# Nanobody mutations at the interface with Helicobacter pylori FliW 1

The target is flagellar assembly factor FliW 1 from Helicobacter pylori: MNYFLKAPILGFEHINEVRLEKIDSLFSRLMGQTNSPMALDMVLVNPYCLREYSFVIPKYIELLLELDSHSKVEVYCVVVLQKNLEDSMVNFLAPLVFNSKNGFGAQVALSMMDYPDFGFRDPLKSFVVKERERA

The starting nanobody, numbered sequentially along its chain, was: QVQLQESGGGLVQAGGSLRLSCAASGTNFEDRFFGWYRQAPGKEREFVATIYPGGLIVYADSVKGRFTISRDNAKNTVYLQMNSLKPEDTAVYYCAVGDTPNLTPSYWGQGTQVTVSS

Backbone model:
């Protein structure tokens, strides 16, 4: 689904439009809508599959995204992939929030002082219980 | 050129089992992730299961506990063991493969039909 960013993604302030595509129940892909070779292309993770996760959406973000009682809100966290996927690093302090009814999105910056159990580089393996592949 | 060949589909009664196979060629099998997706008539394709390099496995909630994905690196083959089949599992099942950097499947098989009768 395509989204218009009402507040920018850190490091990608020139990207106003993105496409979000679900890969599976855990991962999604986020792509900037540009022809630039420095275009945004990142992997997102569903934080609710990983841990107890909640935060207060700031009022200005509620207004920018036009959130109301009928809005469908989707939340993702950026993951920096490693060759061993379990070693990938999740940023729980900078969630992406999308209003899927109107196509607006924003990145929200959370303070570690308000959320001391969230890290900006938390290893994926700390939160995933997996079944071992058998030979 | 990557090629994926699915097999093992068919007609089965509810409560029955099937094992799907996906033979892969033309790729470095061990460094790739493999997934199963399905599409019922008139519906969008949906995720079923993925096996990532290093052994991480993810399932759709609707199949968790009933389906098992596995792979055999010696045979370059991915399997989907489907147990306790329901009529809602009726679909064309697709094998897909991709690499780790963006986790997007790059190649798809032609699909194998699974039909579950009541």
């Amino acid at each position: 689904m395509n989204y218009f960013l009402k507040a920018p993604i850190l490091g990608f302030e020139h990207i106003n439009e993105v496409r979000l595509e679900k890969i599976d129940s855990l991962f999604s892909r986020l792509m900037g809508q540009t022809n630039s070779p420095m275009a945004l292309d990142m992997v997102l993770v569903n934080p609710y599959c990983l841990r107890e996760y909640s935060f207060v959406i700031p009022k200005y973000i509620e207004l920018l995204l036009e959130l109301d009682s009928h809005s469908k809100v989707e939340v993702y966290c950026v993951v920096v992939l490693q060759k061993n996927l379990e070693d990938s690093m999740v940023n729980f302090l900078a969630p992406l929030v999308f209003n899927s009814k109107n196509g607006f999105g924003a990145q929200v910056a959370l303070s570690m002082m308000d959320y001391p159990d969230f890290g900006f580089r938390d290893p994926l393996k700390s939160f995933v219980v997996k079944e071992r592949e058998r030979a | 050129q990557v090629q994926l060949q699915e097999s093992g589909g068919g007609l089965v009664q509810a409560g029955g089992s099937l094992r799907l196979s996906c033979a892969a060629s033309g790729t470095n099998f061990e460094d790739r992730f493999f997934g199963w997706y399905r599409q019922a008539p008139g519906k969008e394709r949906e995720f079923v299961a993925t096996i990532y390099p290093g052994g991480l496995i993810v399932y759709a909630d609707s199949v968790k506990g009933r389906f098992t994905i596995s792979r055999d690196n010696a045979k370059n083959t991915v399997y989907l063991q489907m147990n306790s089949l329901k009529p809602e599992d009726t679909a064309v099942y697709y094998c897909a493969v991709g690499d780790t950097p963006n986790l997007t499947p790059s190649y798809w098989g032609q699909g194998t039909q699974v039909t579950v009768s009541s």

All structures and outcomes here come from computed predictions, and no affinity was measured.

## 1. G54F and L103Y

The first round mutated the nanobody's G54 in CDR2 and L103 in CDR3. Their original contacts were unknown because the starting design could not be placed reliably on the target.

Predicted binding was about the same, and neither mutation was kept. F54 lay against target L85, E86 and V128, while Y103 found no consistent partner.

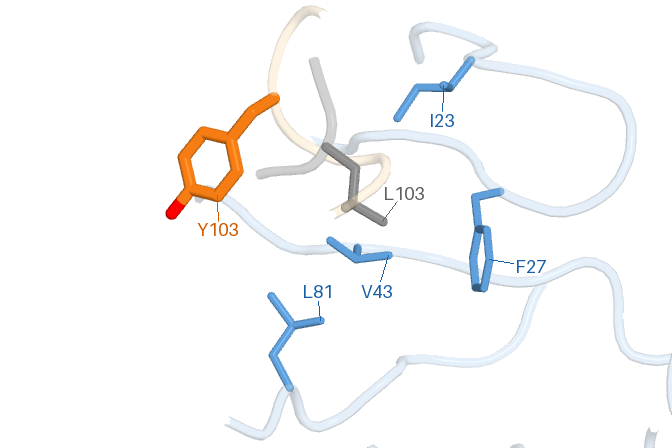
L103Y near target I23, F27, V43 and L81, with the old side chain gray, the new one orange and target residues blue. Only one of the repeated predictions is pictured each time, with dashes for its possible hydrogen bonds; a bond that most other predictions lack is treated as absent in the text.

## 2. P101S and N102T

These CDR3 neighbors were also mutated in the starting design, so their earlier contacts were equally uncertain.

The modelled interaction got much stronger, making this the best design so far. S101 only grazed target L81, and T102 brushed I23, R29, V43 and L81. Such light contacts hardly explain the gain. Removing proline may have let the loop settle differently, but neither mutation was tested alone.

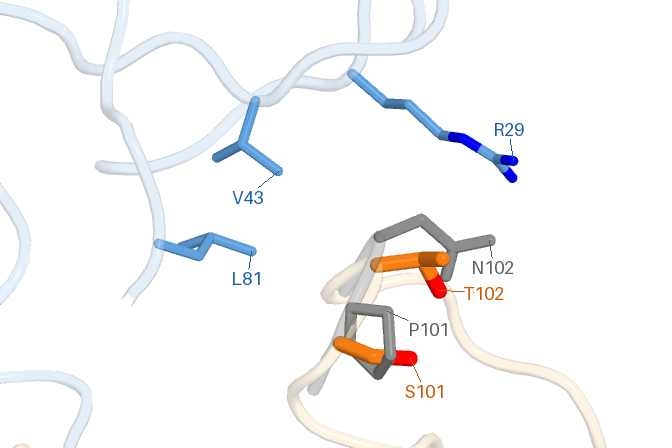
N102T and P101S beside target R29, V43 and L81.

## 3. Y52A

Y52 in CDR2 hydrogen-bonded to target D24 and rested against F27 and L85.

With alanine there, predicted binding was far weaker, and tyrosine stayed. The variant had no reliable placement. Tyrosine offers both a hydroxyl for a carboxylate and a ring for hydrophobic neighbors, and a methyl group probably replaced neither.

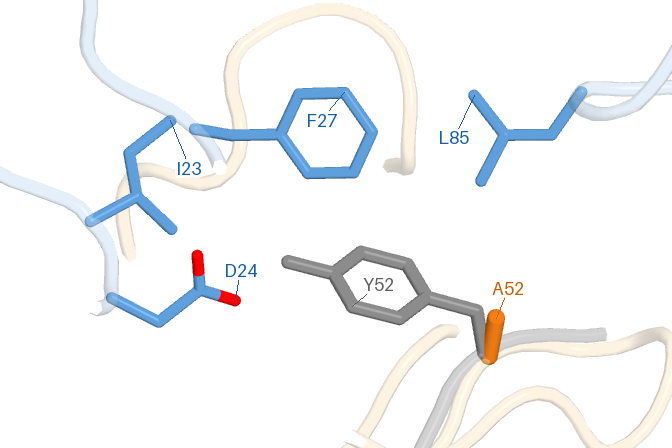
Y52A laid onto the earlier design's pose, with target I23, D24, F27 and L85.

## 4. L56F and T104S

L56 in CDR2 contacted target F27 and V128. T104 in CDR3 leaned on target R29 and hydrogen-bonded to it.

The pair weakened the modelled interaction and was dropped. Yet F56 kept leucine's partners and added target L26, S104 preserved the R29 contacts, and nanobody L103 gained target L85. The contacts did not explain the loss.

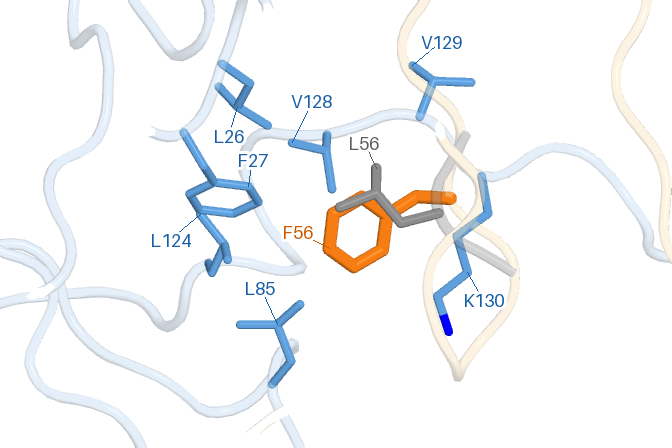
L56F among target L26, F27, L85, L124, V128, V129 and K130.

## 5. Y52H, S101A and L103K

Y52 bridged target D24, F27 and L85. In CDR3, S101 skimmed target L81, and L103 nestled against F27, V43 and L81.

Predicted binding became much weaker, and all three mutations were discarded. No dependable binding mode emerged. Histidine may have been too short to stand in for tyrosine, and lysine brought charge to a hydrophobic patch, but their effects could not be separated.

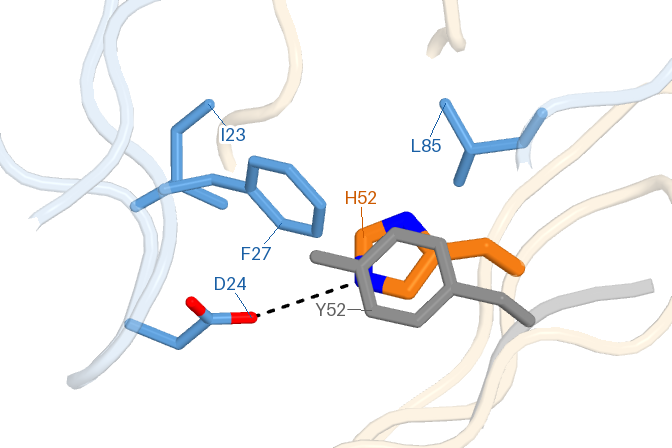
Y52H with target I23, D24, F27 and L85.

## 6. G54F, T100E and T102R

The backbone of G54 hydrogen-bonded to target K130. T100 lightly touched target L81, and T102 brushed I23, R29, V43 and L81.

This combination made the modelled interaction far weaker and was set aside. F54 met target L85, E86 and V128, while E100 and R102 had no stable contacts. The nanobody shifted: despite some new contacts, its T50 and V58 lost their packing against target D24, and its I57 left E131. Phenylalanine's bulk may have displaced CDR2, though arginine near target R29 was another suspect.

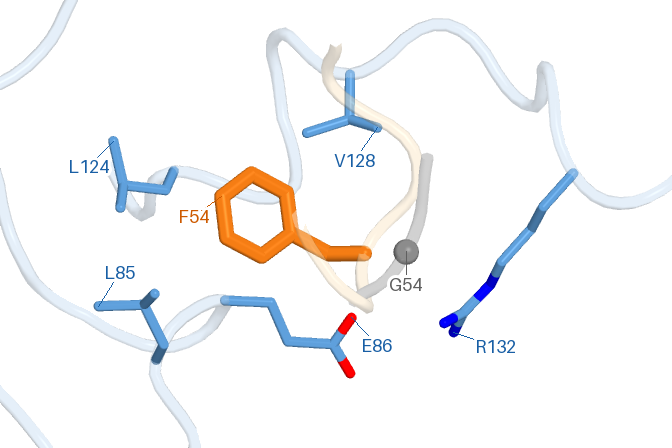
G54F with the old binder laid onto the new pose, near target L85, E86, L124, V128 and R132.

## 7. T100E

Here the only mutation was at T100, the CDR3 residue that just reached target L81.

Predicted binding was stronger, and E100 joined the best design so far. The glutamate had no steady partner, so its effect was probably indirect. Nanobody framework residue R71 gained a salt bridge to target E133, Y52 settled against target D24, and T104 reached target I23, although L103 lost target F27. The loss in round 6 therefore seemed to require G54F, T102R or both.

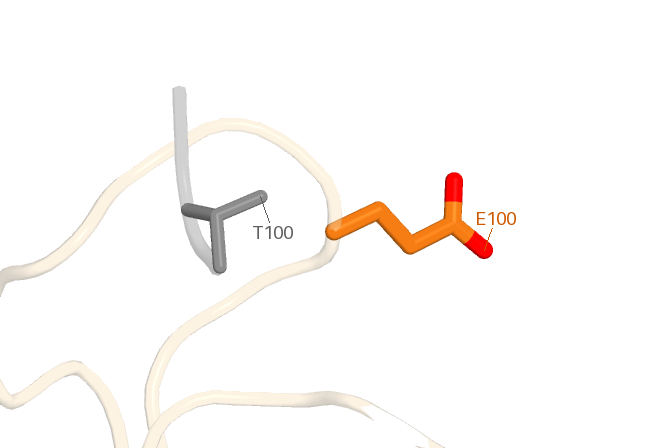
T100E with the old binder laid onto the new pose and no target residue close enough to draw.

## 8. D31R and D99P

Neither D31 in CDR1 nor D99 in CDR3 had a persistent contact with the target.

The modelled interaction got weaker, so both aspartates remained. R31 and P99 made no steady contacts either. Elsewhere, nanobody I51 lost its contact with target E133, R71 lost a backbone hydrogen bond to that residue, and T104 left target I23. An indirect change in loop shape was one possible cause.

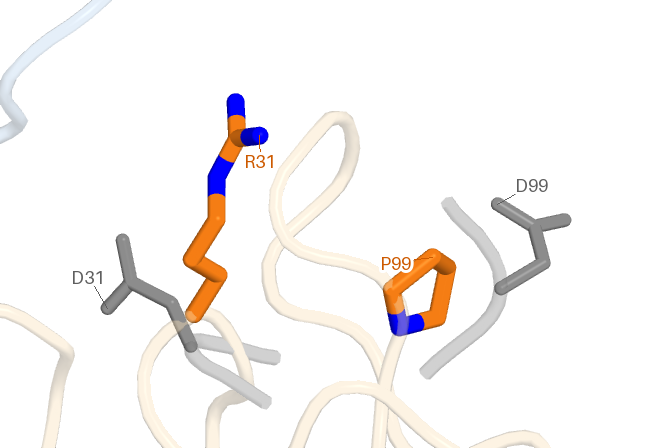
D31R and D99P, with no target residue near enough to be shown.

## 9. L56M

At this stage, L56 in CDR2 sat against target F27 and K130.

Methionine left predicted binding essentially unchanged and was not adopted. M56 kept both partners, although nanobody R71 lost its backbone hydrogen bond to target E133. A flexible hydrophobic side chain of similar size could apparently do leucine's job.

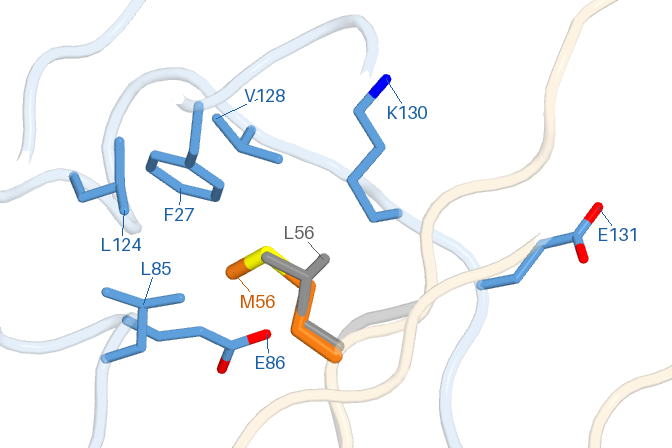
L56M surrounded by target F27, L85, E86, L124, V128, K130 and E131.

## 10. D31R, T104R and S106D

D31 in CDR1 and S106 in CDR3 lacked regular partners. T104 touched target I23 and R29 and hydrogen-bonded to the latter.

Together, the mutations strengthened the modelled interaction, and all were carried forward. R104 formed a salt bridge with target D41 while lying against R29, despite their like charges. R31 grazed target K83 and N84, and D106 had no steady contact. Nanobody L103 gained target I23 and F27, while some contacts with target D24 and E133 lapsed. The salt bridge was a plausible contributor, but T104R was not tested alone.

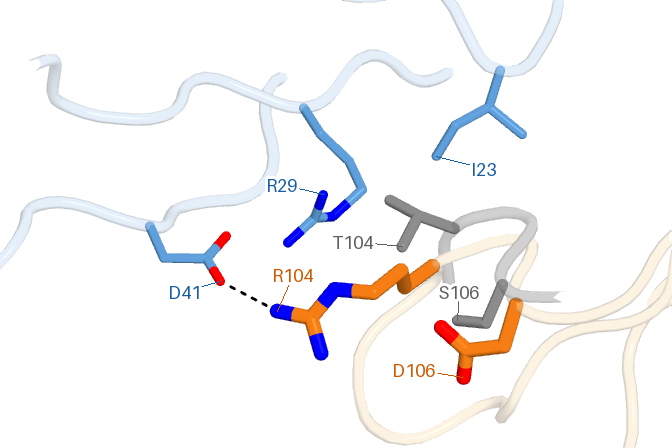
T104R and S106D with target I23, R29 and D41.

## 11. L56E

L56 now lay against target F27 and V128 and was the only residue mutated.

Predicted binding was much weaker, and leucine was retained. The variant could not be positioned with confidence. A carboxylate probably paid a desolvation cost beside these hydrophobic residues, which would fit the tolerance for methionine in round 9.

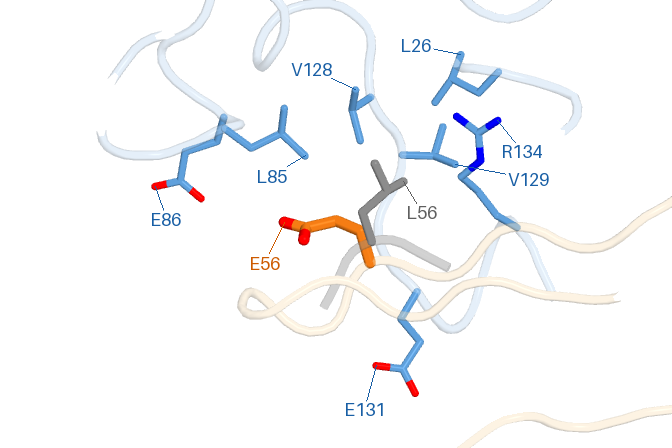
L56E laid onto the earlier design's pose, near target L26, L85, E86, V128, V129, E131 and R134.

## 12. T50V, Y52F and L56F

All three sites were in CDR2. T50 and Y52 hydrogen-bonded to target D24, with T50 also pressed against it. Y52 touched target F27 and L85, and L56 touched F27 and V128.

The modelled interaction weakened sharply, and the set was rejected. No trustworthy pose remained. Valine and phenylalanine resemble threonine and tyrosine in shape but lack hydroxyls, so lost hydrogen bonding to D24 was a likely cause. L56F, also present in round 4, may have contributed.

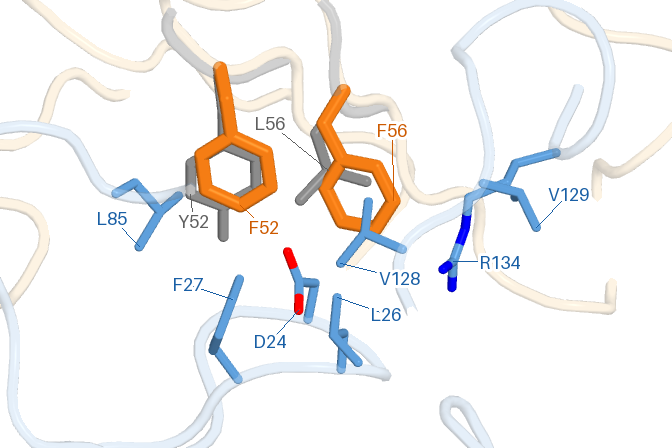
L56F and Y52F laid onto the earlier design's pose, with target D24, L26, F27, L85, V128, V129 and R134.

## 13. P53A and P105L

Neither proline, P53 in CDR2 or P105 in CDR3, touched the target consistently.

Replacing both gave stronger predicted binding and a new best design so far. A53 still had no steady partner, L105 only brushed target I23, and nanobody I57 lost target E131. These contacts offered little explanation. Freeing either backbone from a proline ring may have helped neighboring residues fit.

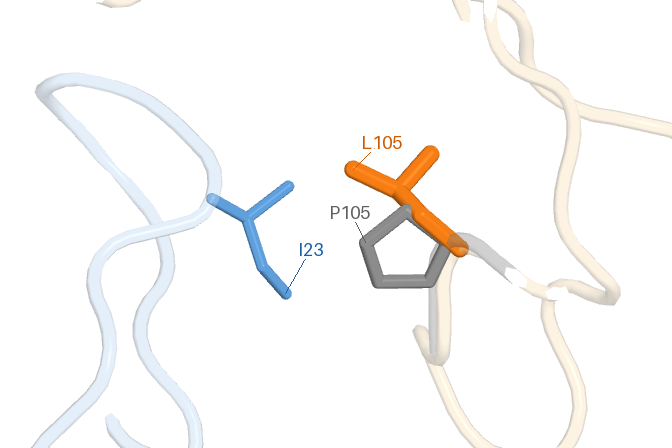
P105L beside target I23.

## 14. Y52R and L103M

Y52 still hydrogen-bonded to target D24 and contacted F27 and L85. L103 sat among target I23, F27, V43 and L85.

Predicted binding turned out far weaker, and neither mutation was kept. In the shifted pose, R52 retained only target L85, while M103 touched F27, V43 and L81. Nanobody V58 lost target L26, and E100 lost target L85. Arginine did not pair with D24, suggesting that opposite charge could not replace tyrosine's geometry, although L103M may have shared the blame.

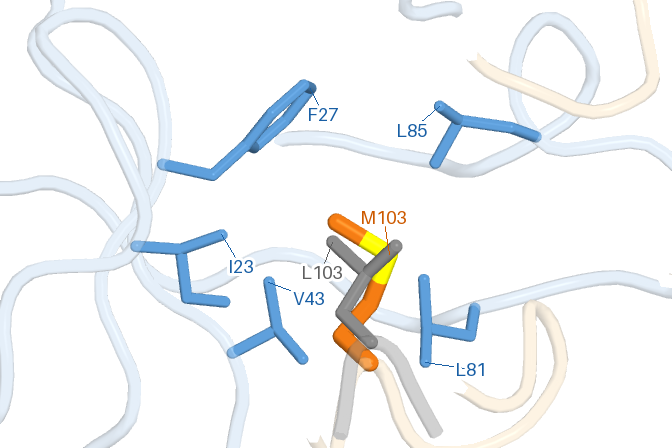
L103M among target I23, F27, V43, L81 and L85.

## 15. E100D and T102N

In CDR3, E100 by now rested on target L85, while T102 made glancing contact with R29, V43 and L81.

The modelled interaction held about level, so the best design so far stood. The shorter D100 only skimmed target L81 and L85, and N102 made a backbone hydrogen bond with R29. The effects may have been small or may have cancelled. Restoring asparagine without a clear loss hinted that T102 was not essential in this background.

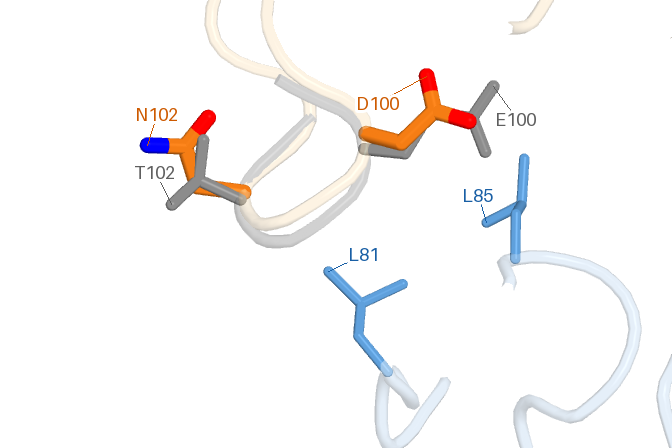
T102N and E100D near target L81 and L85.

## 16. D99P

D99 in CDR3, still without a regular target partner, was mutated on its own.

Predicted binding showed no real change, and aspartate stayed. P99 had no steady contact, though nanobody R31 settled against target K83. R31 and P99 had accompanied a loss in round 8, so their effect apparently depended on the surrounding sequence.

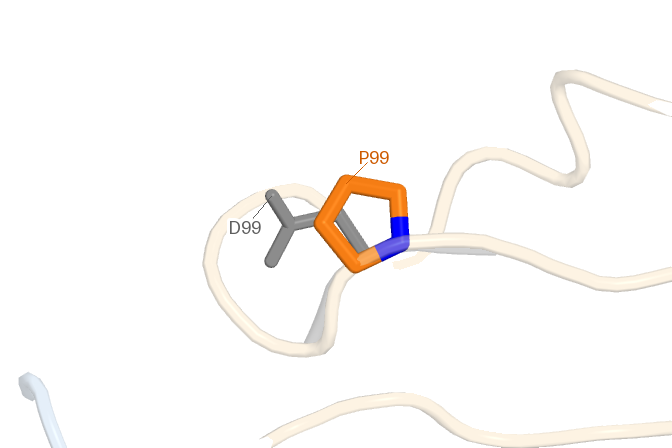
D99P, with no target residue close enough to appear.

## 17. T50N and E100I

T50 in CDR2 lay against target D24 and hydrogen-bonded to it. E100 in CDR3 contacted target L85.

The modelled interaction became much weaker, and both mutations were dropped. N50 kept the hydrogen bond but lost the close packing, while I100 still touched L85. These modest differences did not fully explain so large a loss. Threonine's shape, the charge at position 100, or both may have mattered.

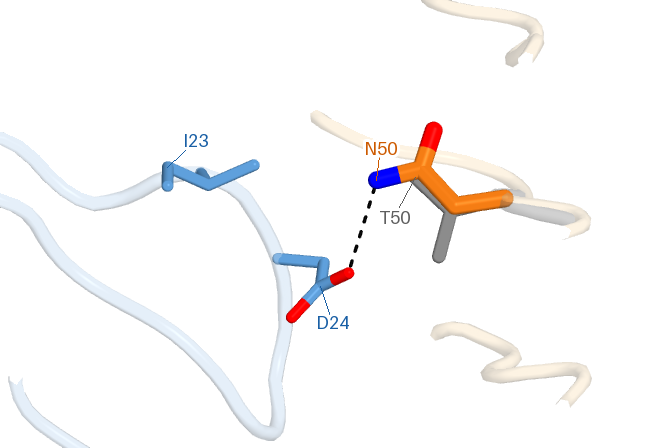
T50N next to target I23 and D24.

## 18. Y59E, L103V and R104I

Y59 in CDR2 lightly touched target S25, R134 and A135. L103 contacted target I23, F27, V43 and L85, while R104 lay against R29 and formed a salt bridge with D41.

Predicted binding was weaker, so these mutations were not retained. E59 brushed only S25, V103 kept leucine's partners, and I104 touched R29 but could not pair with D41. Losing that salt bridge was a plausible cause, though the other mutations could also have contributed.

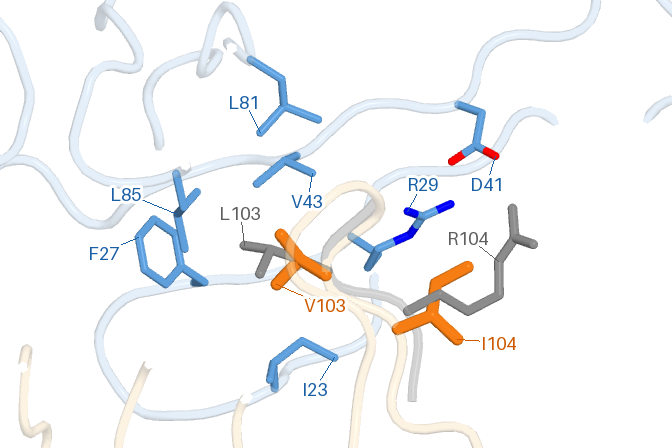
L103V and R104I with target I23, F27, R29, D41, V43, L81 and L85.

## The best design and what the target favors

The best design overall came from round 13: QVQLQESGGGLVQAGGSLRLSCAASGTNFERRFFGWYRQAPGKEREFVATIYAGGLIVYADSVKGRFTISRDNAKNTVYLQMNSLKPEDTAVYYCAVGDESTLRLDYWGQGTQVTVSS

It carried D31R, P53A, T100E, P101S, N102T, T104R, P105L and S106D. Its predicted binding was far stronger than that of the starting nanobody, and its interface was modelled with confidence.

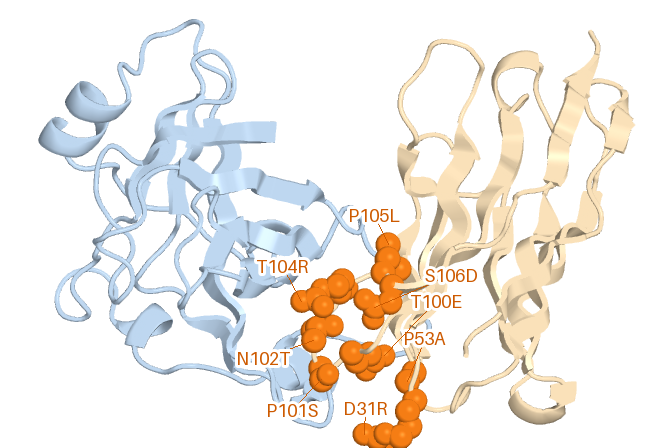
The whole final complex, with the target pale blue, the binder pale orange and side chains that differ from the start as orange spheres.

The predictions favored hydroxyl groups directed at target D24, supplied by nanobody T50 and Y52, with F47 and V58 also against it. Y52 additionally covered target F27 and L85. Every variant replacing T50 or Y52 had much weaker predicted binding, although only Y52A isolated a single site.

Hydrophobic side chains suited the neighboring surface. Nanobody L103 contacted target I23, F27, V43 and L85, and leucine or methionine worked at position 56, near target V128. Nanobody F33 also lay against target I23, whose backbone hydrogen-bonded to framework Y37.

Among charged residues, the models favored glutamate over threonine at nanobody position 100 and, less certainly, arginine at 104 for target D41. Replacing prolines at 53, 101 and 105 accompanied gains, always alongside another mutation. The predictions argued against removing the hydroxyls that met D24 or putting a negative charge at 56 and, more tentatively, against lysine at 103 or phenylalanine at 54 or 56.